User: The target is an Rha family transcriptional regulator: MSTDISIRVPKEMATPAEFAEWEGISRGSVYQKIHHGRLAKYMVKKDKNKGRVSLRYLMYKADQVRESLGHSNFRIIVGQ

The starting antibody Fv, numbered sequentially along each chain, is: VH: QITLKESGPTLVKPTQTLTLTCTFSGFSSDSLTIVFSWIRQPPGKALEWLASIFFEDFKLYNPSLKSRLTVTKDTSKNQVVLTMTNMDPVDTATYYCARSDGGSSSYWGQGTLVTVSS VL: DIQMTQSPSSLSTSVGDRVTITCRASQDVDDYLAWYQQKPGKAPKLLIYDATNLASGVASRFSGSGSGTDFTFTISSLQPEDVATYFCQQSYSEHHTFGQGTKLEIK

Predicted complex (target, then binder):
């Protein structure tokens, strides 16, 4: 089996605004997902982060691609 | 114990600006998952969502009313404030403040009836 | 805007009966759907969140099911204290919307 599939992500971590931009959804949708706990797995600090939300975007994308493909034969490349 | 209480005028004249304050206690508003919402209900009618204020001060407004609404949060005072401009008799309703955890409003204030008339 | 349509608008049934109320969304709302109970003169009370989850302290006779556009709220055995108006609400979109309500009465 070839590992020819590569997915490029801009950064390992994302703010809600960056997540929205890269996923092509509204910022409101991202805040709703966070509020409903749908992105909890990817949150850096759940209950003690008083600053800004930071999401593990590389991890999110890897899970998304794995689910879509049904296998893990791919790689994530960080950067432009 | 977690409480929320709405306060403000109960009688407002048409064209005036309504300011309602939600005072909360029994929890910290620092959590990344807590959202405050304003919801109103005209007498005998359905609930209508007005606005929500999320963590990081991100706000959503009912699109049909957004030009008239402003919501702010002051965590040092344990308050969420709703301002609604250009009040009209059709805005007569009970106004609720609610706290949402996990996507749904688990805690509600008792509500305050605001009557708009000449 | 996502419109939420409840059925029926009112319902009269007997203590001990099974009650079923439906809520249909005009667009897919995933499972971002809540059910509230409201008694006259009182604020709404959350019963079900995320379509199927029973809220803390809520009796087990209440349940919810569905996803996407079609949702069902059930009371397995109606009790006298369940007389109220019931509302669904979606919070999937940036415009949170409620259903018009279902008034439940006892015969």
């Amino acid at each position: 089996m070839s590992t020819d599939i590569s997915i490029r992500v801009p950064k390992e971590m994302a703010t809600p605004a960056e997540f929205a931009e890269w996923e092509g959804i509204s910022r409101g949708s991202v805040y709703q997902k966070i509020h409903h706990g749908r992105l909890a797995k990817y949150m850096v600090k759940k209950d003690k982060n008083k600053g800004r939300v930071s999401l593990r975007y590389l991890m999110y994308k890897a899970d998304q691609v794995r689910e879509s493909l049904g296998h893990s034969n791919f790689r994530i490349i960080v950067g432009q | 114990q977690i409480t929320l209480k709405e306060s403000g005028p109960t009688l407002v004249k048409p064209t005036q600006t309504l300011t309602l304050t939600c005072t909360f206690s029994g929890f910290s508003s620092d959590s990344l998952t807590i959202v405050f919402s304003w919801i109103r209900q005209p007498p005998g009618k359905a609930l209508e969502w007005l606005a929500s204020i999320f963590f990081e001060d991100f706000k959503l407004y009912n699109p049909s009313l957004k030009s008239r609404l402003t919501v702010t949060k002051d965590t040092s005072k344990n308050q969420v404030v709703l301002t609604m401009t250009n009040m009209d008799p059709v805005d007569t309703a009970t106004y609720y403040c609610a706290r949402s955890d996990g996507g749904s409003s688990s805690y509600w204030g008792q509500g305050t009836l605001v009557t708009v008339s000449s | 805007d996502i419109q939420m349509t409840q059925s029926p608008s009112s319902l009269s049934t007997s203590v001990g009966d099974r009650v079923t109320i439906t809520c249909r969304a005009s667009q897919d709302v995933d499972d971002y759907l809540a059910w509230y109970q409201q008694k006259p003169g009182k604020a709404p009370k959350l019963l079900i969140y995320d379509a199927t989850n029973l809220a803390s302290g809520v009796a087990s006779r209440f349940s919810g099911s569905g996803s996407g556009t079609d949702f069902t709220f059930t009371i397995s055995s109606l009790q006298p204290e369940d007389v109220a108006t019931y509302f669904c609400q979606q919070s999937y979109s940036e415009h949170h919307t409620f259903g018009q309500g279902t008034k439940l009465e006892i015969k």

Model: The structures and binding effects here are model predictions, so experiments might show something different.

User: Which direction does affinity move with heavy-chain F54Y and light-chain Y32H?

Model: Sharply downward, by prediction, so the starting design remains the incumbent. In that design, heavy-chain F54 rests against target Y31 and Q32, while light-chain Y32 lies against target Q32, H36 and R38. The variant cannot be placed reliably on the target, so contacts cannot explain the drop or assign it to either mutation.

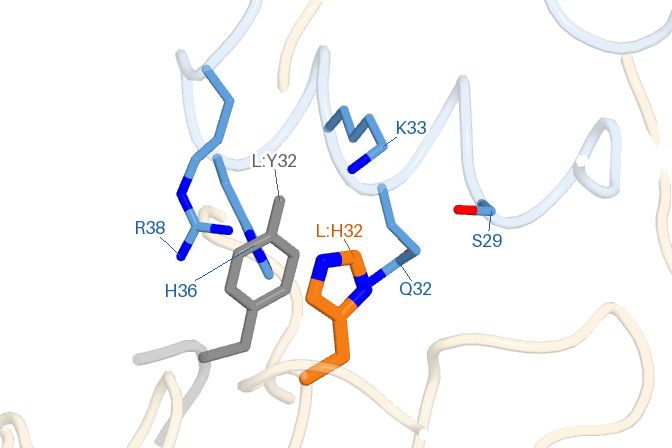
Light-chain Y32H is shown with the old side chain in gray, the new one in orange, and target S29, Q32, K33, H36 and R38 in blue. The close-ups each come from a single predicted structure, whose polar contacts are dashed; some don't hold up in repeat predictions, and the text doesn't count them.

User: What do heavy-chain F55V and light-chain Y32W do to binding?

Model: They strengthen predicted binding, and this variant becomes the incumbent. Light-chain W32 keeps the tyrosine's partners and adds target K33, plausibly because its larger ring covers more of the helix. Heavy-chain V55 retains target Y31 and V53 but gives up I34. Nearby, the backbone hydrogen bond to target Q32 passes from light-chain S91 to Y92. Neither mutation can be credited alone.

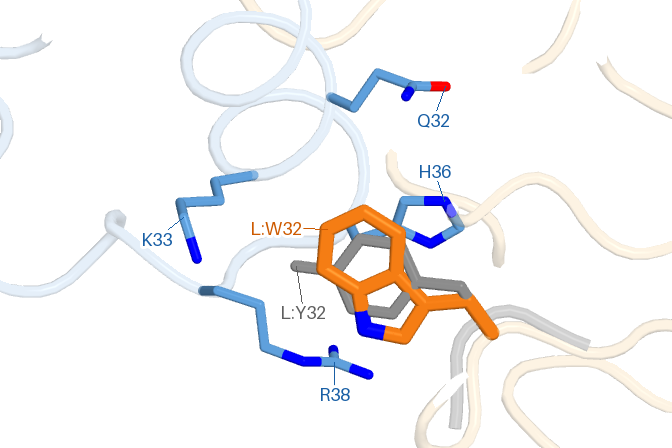
Light-chain Y32W is shown beside target Q32, K33, H36 and R38.

User: Is heavy-chain G103P expected to be affinity-enhancing or affinity-reducing?

Model: It is expected to be enhancing, and it joins the incumbent. The glycine in CDR-H3 only grazes target H35, whereas proline sits against target H36. Its ring probably supplies useful contact surface and may also stiffen the loop, lowering the cost of ordering it on binding.

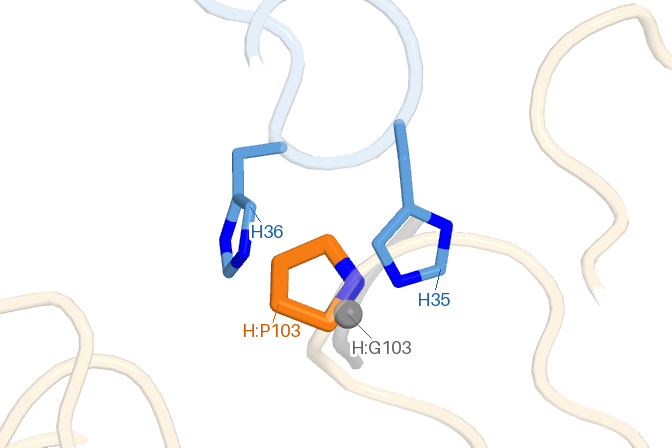
Heavy-chain G103P is shown beside target H35 and H36.

User: Which way does affinity go with heavy-chain F58E and light-chain W32L?

Model: Steeply downward in the prediction, so the incumbent stays. Heavy-chain E58 still meets target R27 and Y31 and forms a salt bridge with R27, but loses G28. Light-chain L32 keeps only target H36, abandoning Q32, K33 and R38. The new charge pair apparently cannot make up for the two lost aromatic surfaces.

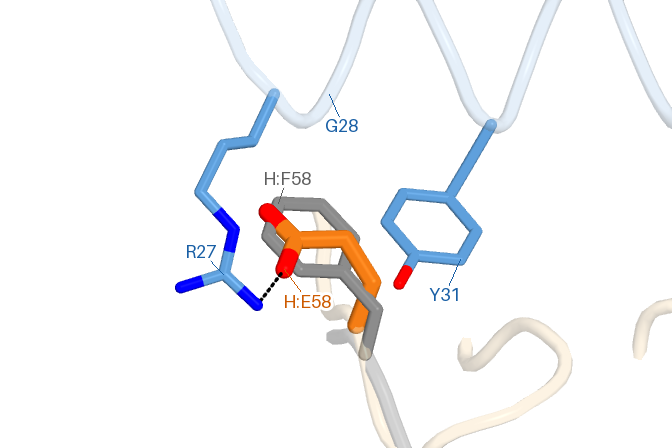
Heavy-chain F58E is shown with target R27, G28 and Y31.

User: What does heavy-chain L32I/V55I do to binding?

Model: It weakens modelled binding and is not kept. Heavy-chain L32 in CDR-H1 reaches target M43, G51 and V53, while isoleucine reaches only M43. Heavy-chain I55 has the same partners as valine, target Y31 and V53, and heavy-chain T33 loses target I34. The altered branching and added bulk may fit poorly together around target V53.

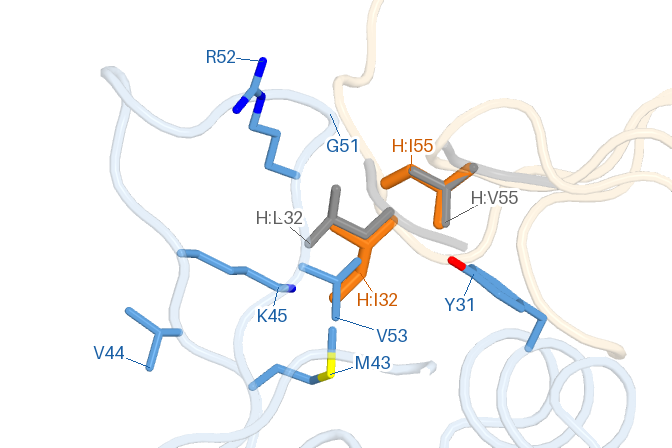
Heavy-chain L32I/V55I is shown with target residues including Y31, M43, G51 and V53.

User: Should light-chain D30Q/E94D enhance or reduce affinity?

Model: It is expected to enhance it, and both mutations enter the incumbent. Light-chain Q30 gives up the aspartate's salt bridge to target R38. The shorter light-chain D94 keeps the hydrogen bond to target S26 but loses G28 and S29. Meanwhile, light-chain S91 switches its hydrogen bond from target H36 to Q32, and heavy-chain L60 moves from target Q32 to G28. These contacts do not readily explain the gain.

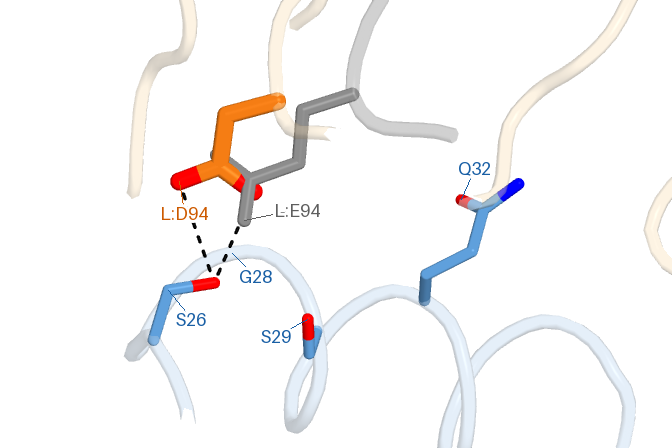
Light-chain E94D is shown with target S26, G28, S29 and Q32.

User: Where does affinity move with heavy-chain L32A/I34E?

Model: Nowhere notable, by prediction, and the incumbent stands. Heavy-chain L32 contacts target M43, K46, G51 and V53, whereas alanine merely brushes target I34, M43 and K48. Heavy-chain position 34 has no lasting contact as either residue. The leucine's packing therefore seems dispensable, which cautions against blaming its loss for the L32I/V55I result.

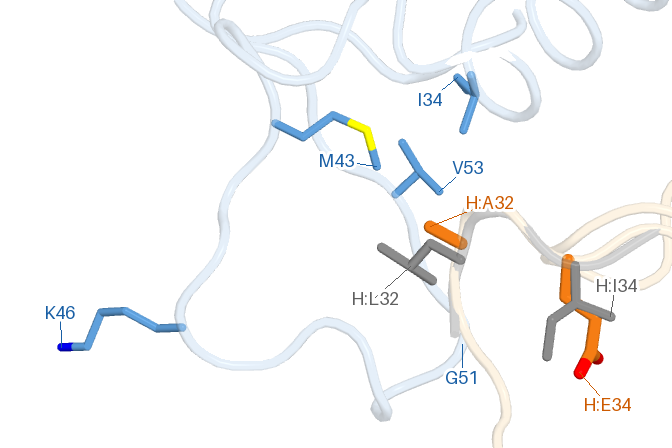
Heavy-chain L32A/I34E is shown with target I34, M43, K46, G51 and V53.

User: What do heavy-chain P103T and light-chain D94T do to binding?

Model: They weaken predicted binding, so neither is carried forward. Heavy-chain T103 touches target H35 as well as H36, while light-chain T94 trades the hydrogen bond to target S26 for contact with G28. Losing proline's rigidity, that hydrogen bond, or both may outweigh the added contacts.

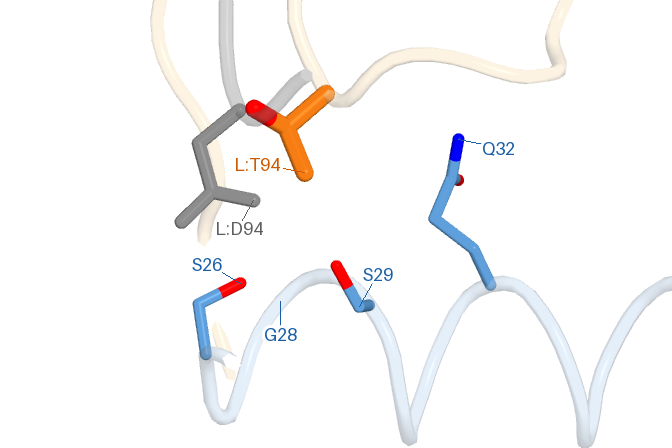
Light-chain D94T is shown with target S26, G28, S29 and Q32.

User: Is heavy-chain S100R with light-chain Y92F expected to be enhancing or reducing?

Model: It is expected to be neither, leaving the incumbent in place. Heavy-chain S100 skims target H35, and arginine only skims H35 and H36. Light-chain position 92 hardly reaches target S29, with or without its hydroxyl. Both positions seem too marginal for these mutations to matter.

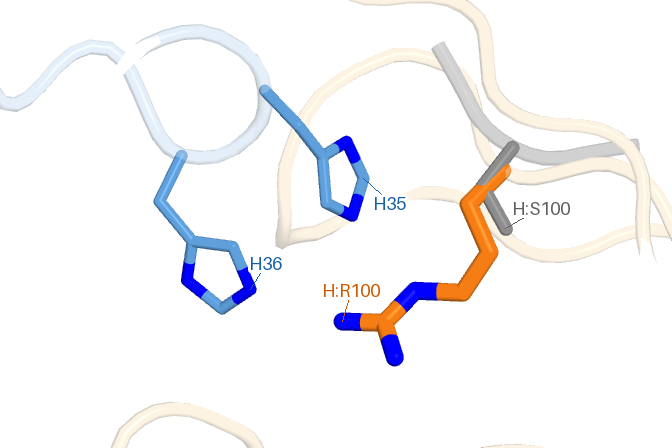
Heavy-chain S100R is shown near target H35 and H36.

User: Which direction does affinity take with heavy-chain I34E and light-chain Q30D?

Model: Computed affinity stays about level, and the incumbent is unchanged. Neither position holds a stable target contact before or after, although heavy-chain F54 loses target Q32 and H35. The restored aspartate does not recover its salt bridge. This hints that light-chain E94D matters more than D30Q in their joint gain, though neither is tested alone.

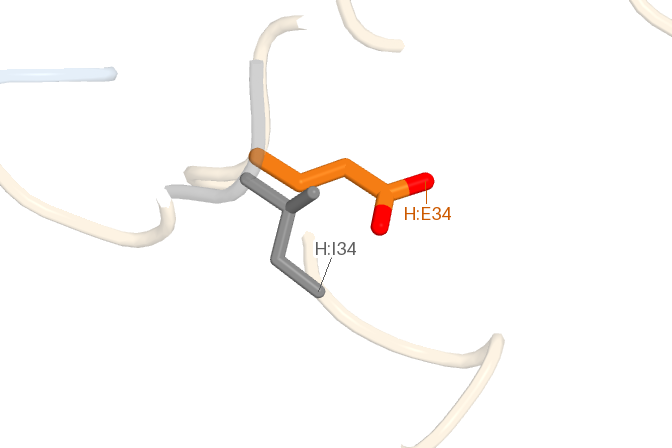
Heavy-chain I34E is shown with no target residue close enough to draw.

User: What happens to binding with heavy-chain F58G and light-chain H96L?

Model: It is predicted to weaken greatly, so the variant is set aside. Glycine removes the heavy-chain ring that covers target R27, G28 and Y31, leaving only a faint touch on Y31. Heavy-chain F54 and V55 also lose contacts. Light-chain position 96 just grazes target Q32 either way, so disrupted CDR-H2 packing is the likelier cause, though it is not isolated.

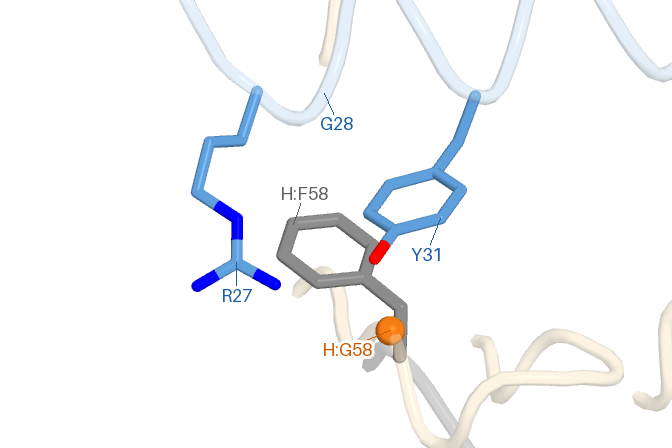
Heavy-chain F58G is shown with target R27, G28 and Y31.

User: Should heavy-chain S100D with light-chain H96Y enhance or reduce affinity?

Model: Neither effect is expected, and the incumbent holds. Heavy-chain D100 makes fuller contact with target H35 than serine does, while the backbone hydrogen bond to that histidine passes from heavy-chain T33 to G102. Light-chain Y96 remains at the fringe of target Q32. This looks like a roughly even exchange.

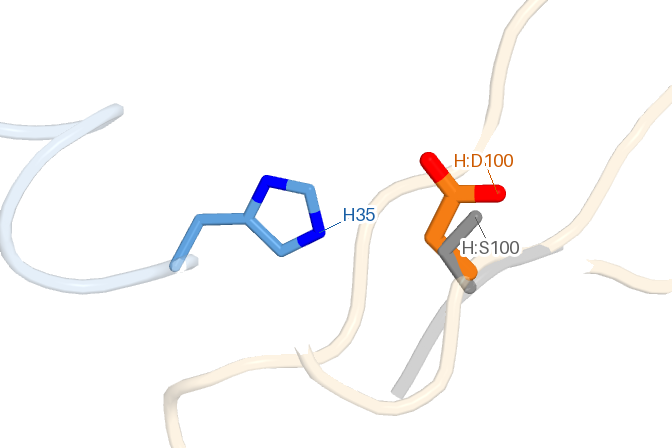
Heavy-chain S100D is shown beside target H35.

User: Which way does affinity move with heavy-chain D30Q/F58M?

Model: It stays roughly put in the prediction, so the incumbent remains. Heavy-chain position 30 goes from no lasting contact to brushing target K48. Heavy-chain M58 keeps target Y31 but lets go of R27 and G28. Set beside the glutamate and glycine variants, this suggests that hydrophobic bulk against target Y31 matters more than aromaticity.

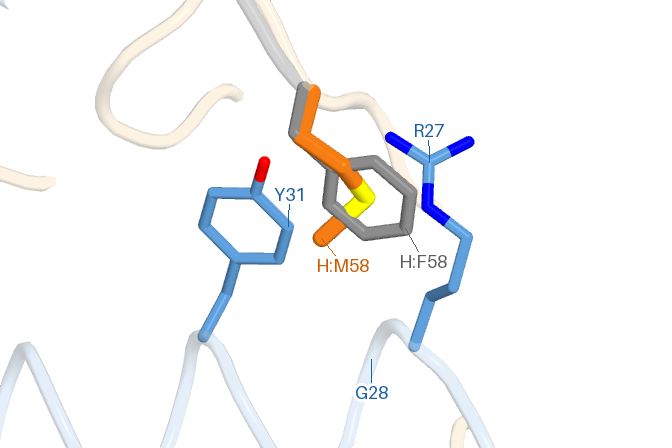
Heavy-chain F58M is shown with target R27, G28 and Y31.

User: What does light-chain D50A/S91F do to binding?

Model: Nothing notable; predicted binding holds steady and the incumbent stays. Light-chain A50 loses a hydrogen bond to target H36 and a salt bridge with R38. Light-chain F91 replaces a hydrogen bond to target Q32 with packing. That packing may compensate, or the polar bonds may be worth little after the cost of shedding water.

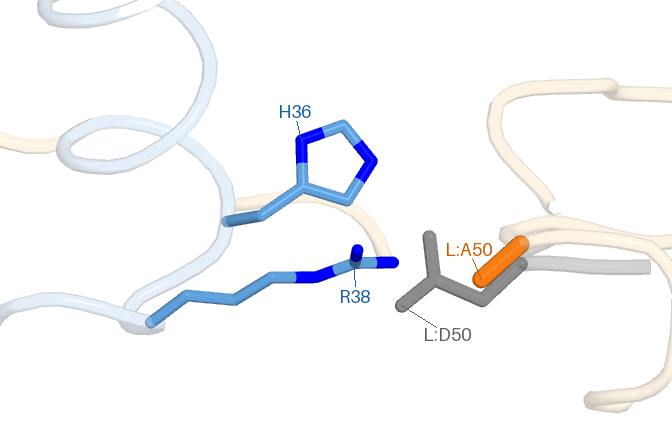
Light-chain D50A is shown with target H36 and R38.

User: Is heavy-chain T33M with light-chain S91T expected to be enhancing or reducing?

Model: It is expected to be neither, and is not adopted. Heavy-chain position 33 still lies against target H35 and bonds to it through the backbone, which methionine also provides. Light-chain T91 keeps a hydroxyl and the hydrogen bond to target Q32, adding packing without evident benefit.

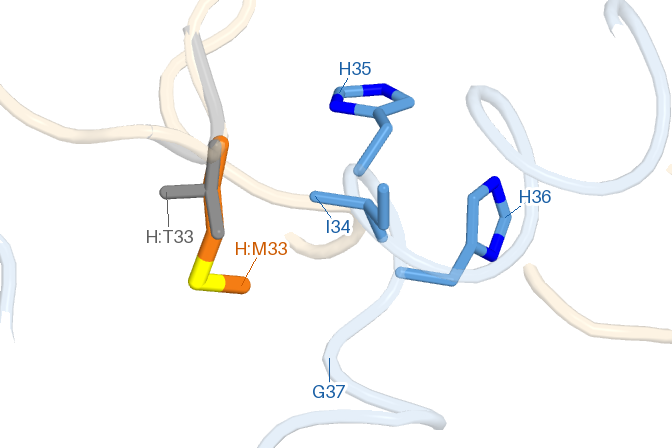
Heavy-chain T33M is shown with target I34, H35, H36 and G37.

User: Which direction does affinity move with heavy-chain F54E?

Model: Far downward, by prediction, so the incumbent is retained. Heavy-chain F54 spans target Y31, Q32 and H35, while glutamate keeps only Y31. Heavy-chain T33 and V55 also lose packing against target H35 and V53, respectively. This single mutation suggests that a charged group is a poor substitute for a nonpolar ring on this helix face.

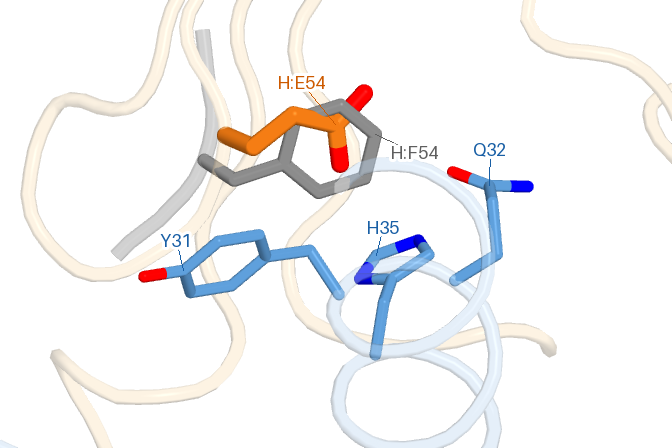
Heavy-chain F54E is shown with target Y31, Q32 and H35.

User: Which design ranks highest overall, and what does this target want from a binder?

Model: The best carries heavy-chain F55V/G103P and light-chain D30Q/Y32W/E94D, and is predicted to bind far better than the start, with a confidently modelled interface: VH: QITLKESGPTLVKPTQTLTLTCTFSGFSSDSLTIVFSWIRQPPGKALEWLASIFVEDFKLYNPSLKSRLTVTKDTSKNQVVLTMTNMDPVDTATYYCARSDGPSSSYWGQGTLVTVSS VL: DIQMTQSPSSLSTSVGDRVTITCRASQDVQDWLAWYQQKPGKAPKLLIYDATNLASGVASRFSGSGSGTDFTFTISSLQPEDVATYFCQQSYSDHHTFGQGTKLEIK

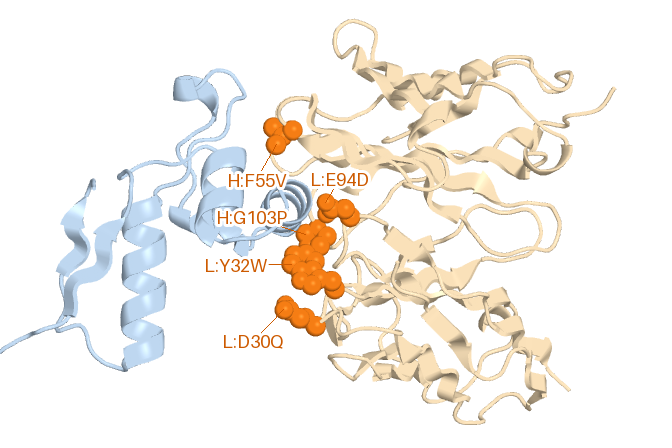
The final complex shows the target in pale blue and the binder in pale orange, with side chains that differ from the start as orange spheres.

The predictions favor broad nonpolar coverage of the target's helical stretch from R27 to R38. On the heavy chain, that means phenylalanine at 54 against target Y31, Q32 and H35, phenylalanine or methionine at 58 against target Y31, and proline at 103 against target H36. With evidence only from paired mutations, they also favor heavy-chain V55, light-chain W32 across target Q32, K33, H36 and R38, and light-chain D94 bonded to target S26.

They disfavor glutamate at heavy-chain 54 most clearly. Variants with glutamate or glycine at heavy-chain 58, or histidine or leucine at light-chain 32, also fare much worse, while the paired isoleucines at heavy-chain 32 and 55 and the paired threonines at heavy-chain 103 and light-chain 94 cost less. Salt bridges from light-chain 30 or 50 to target R38 appear easier to give up than the central packing.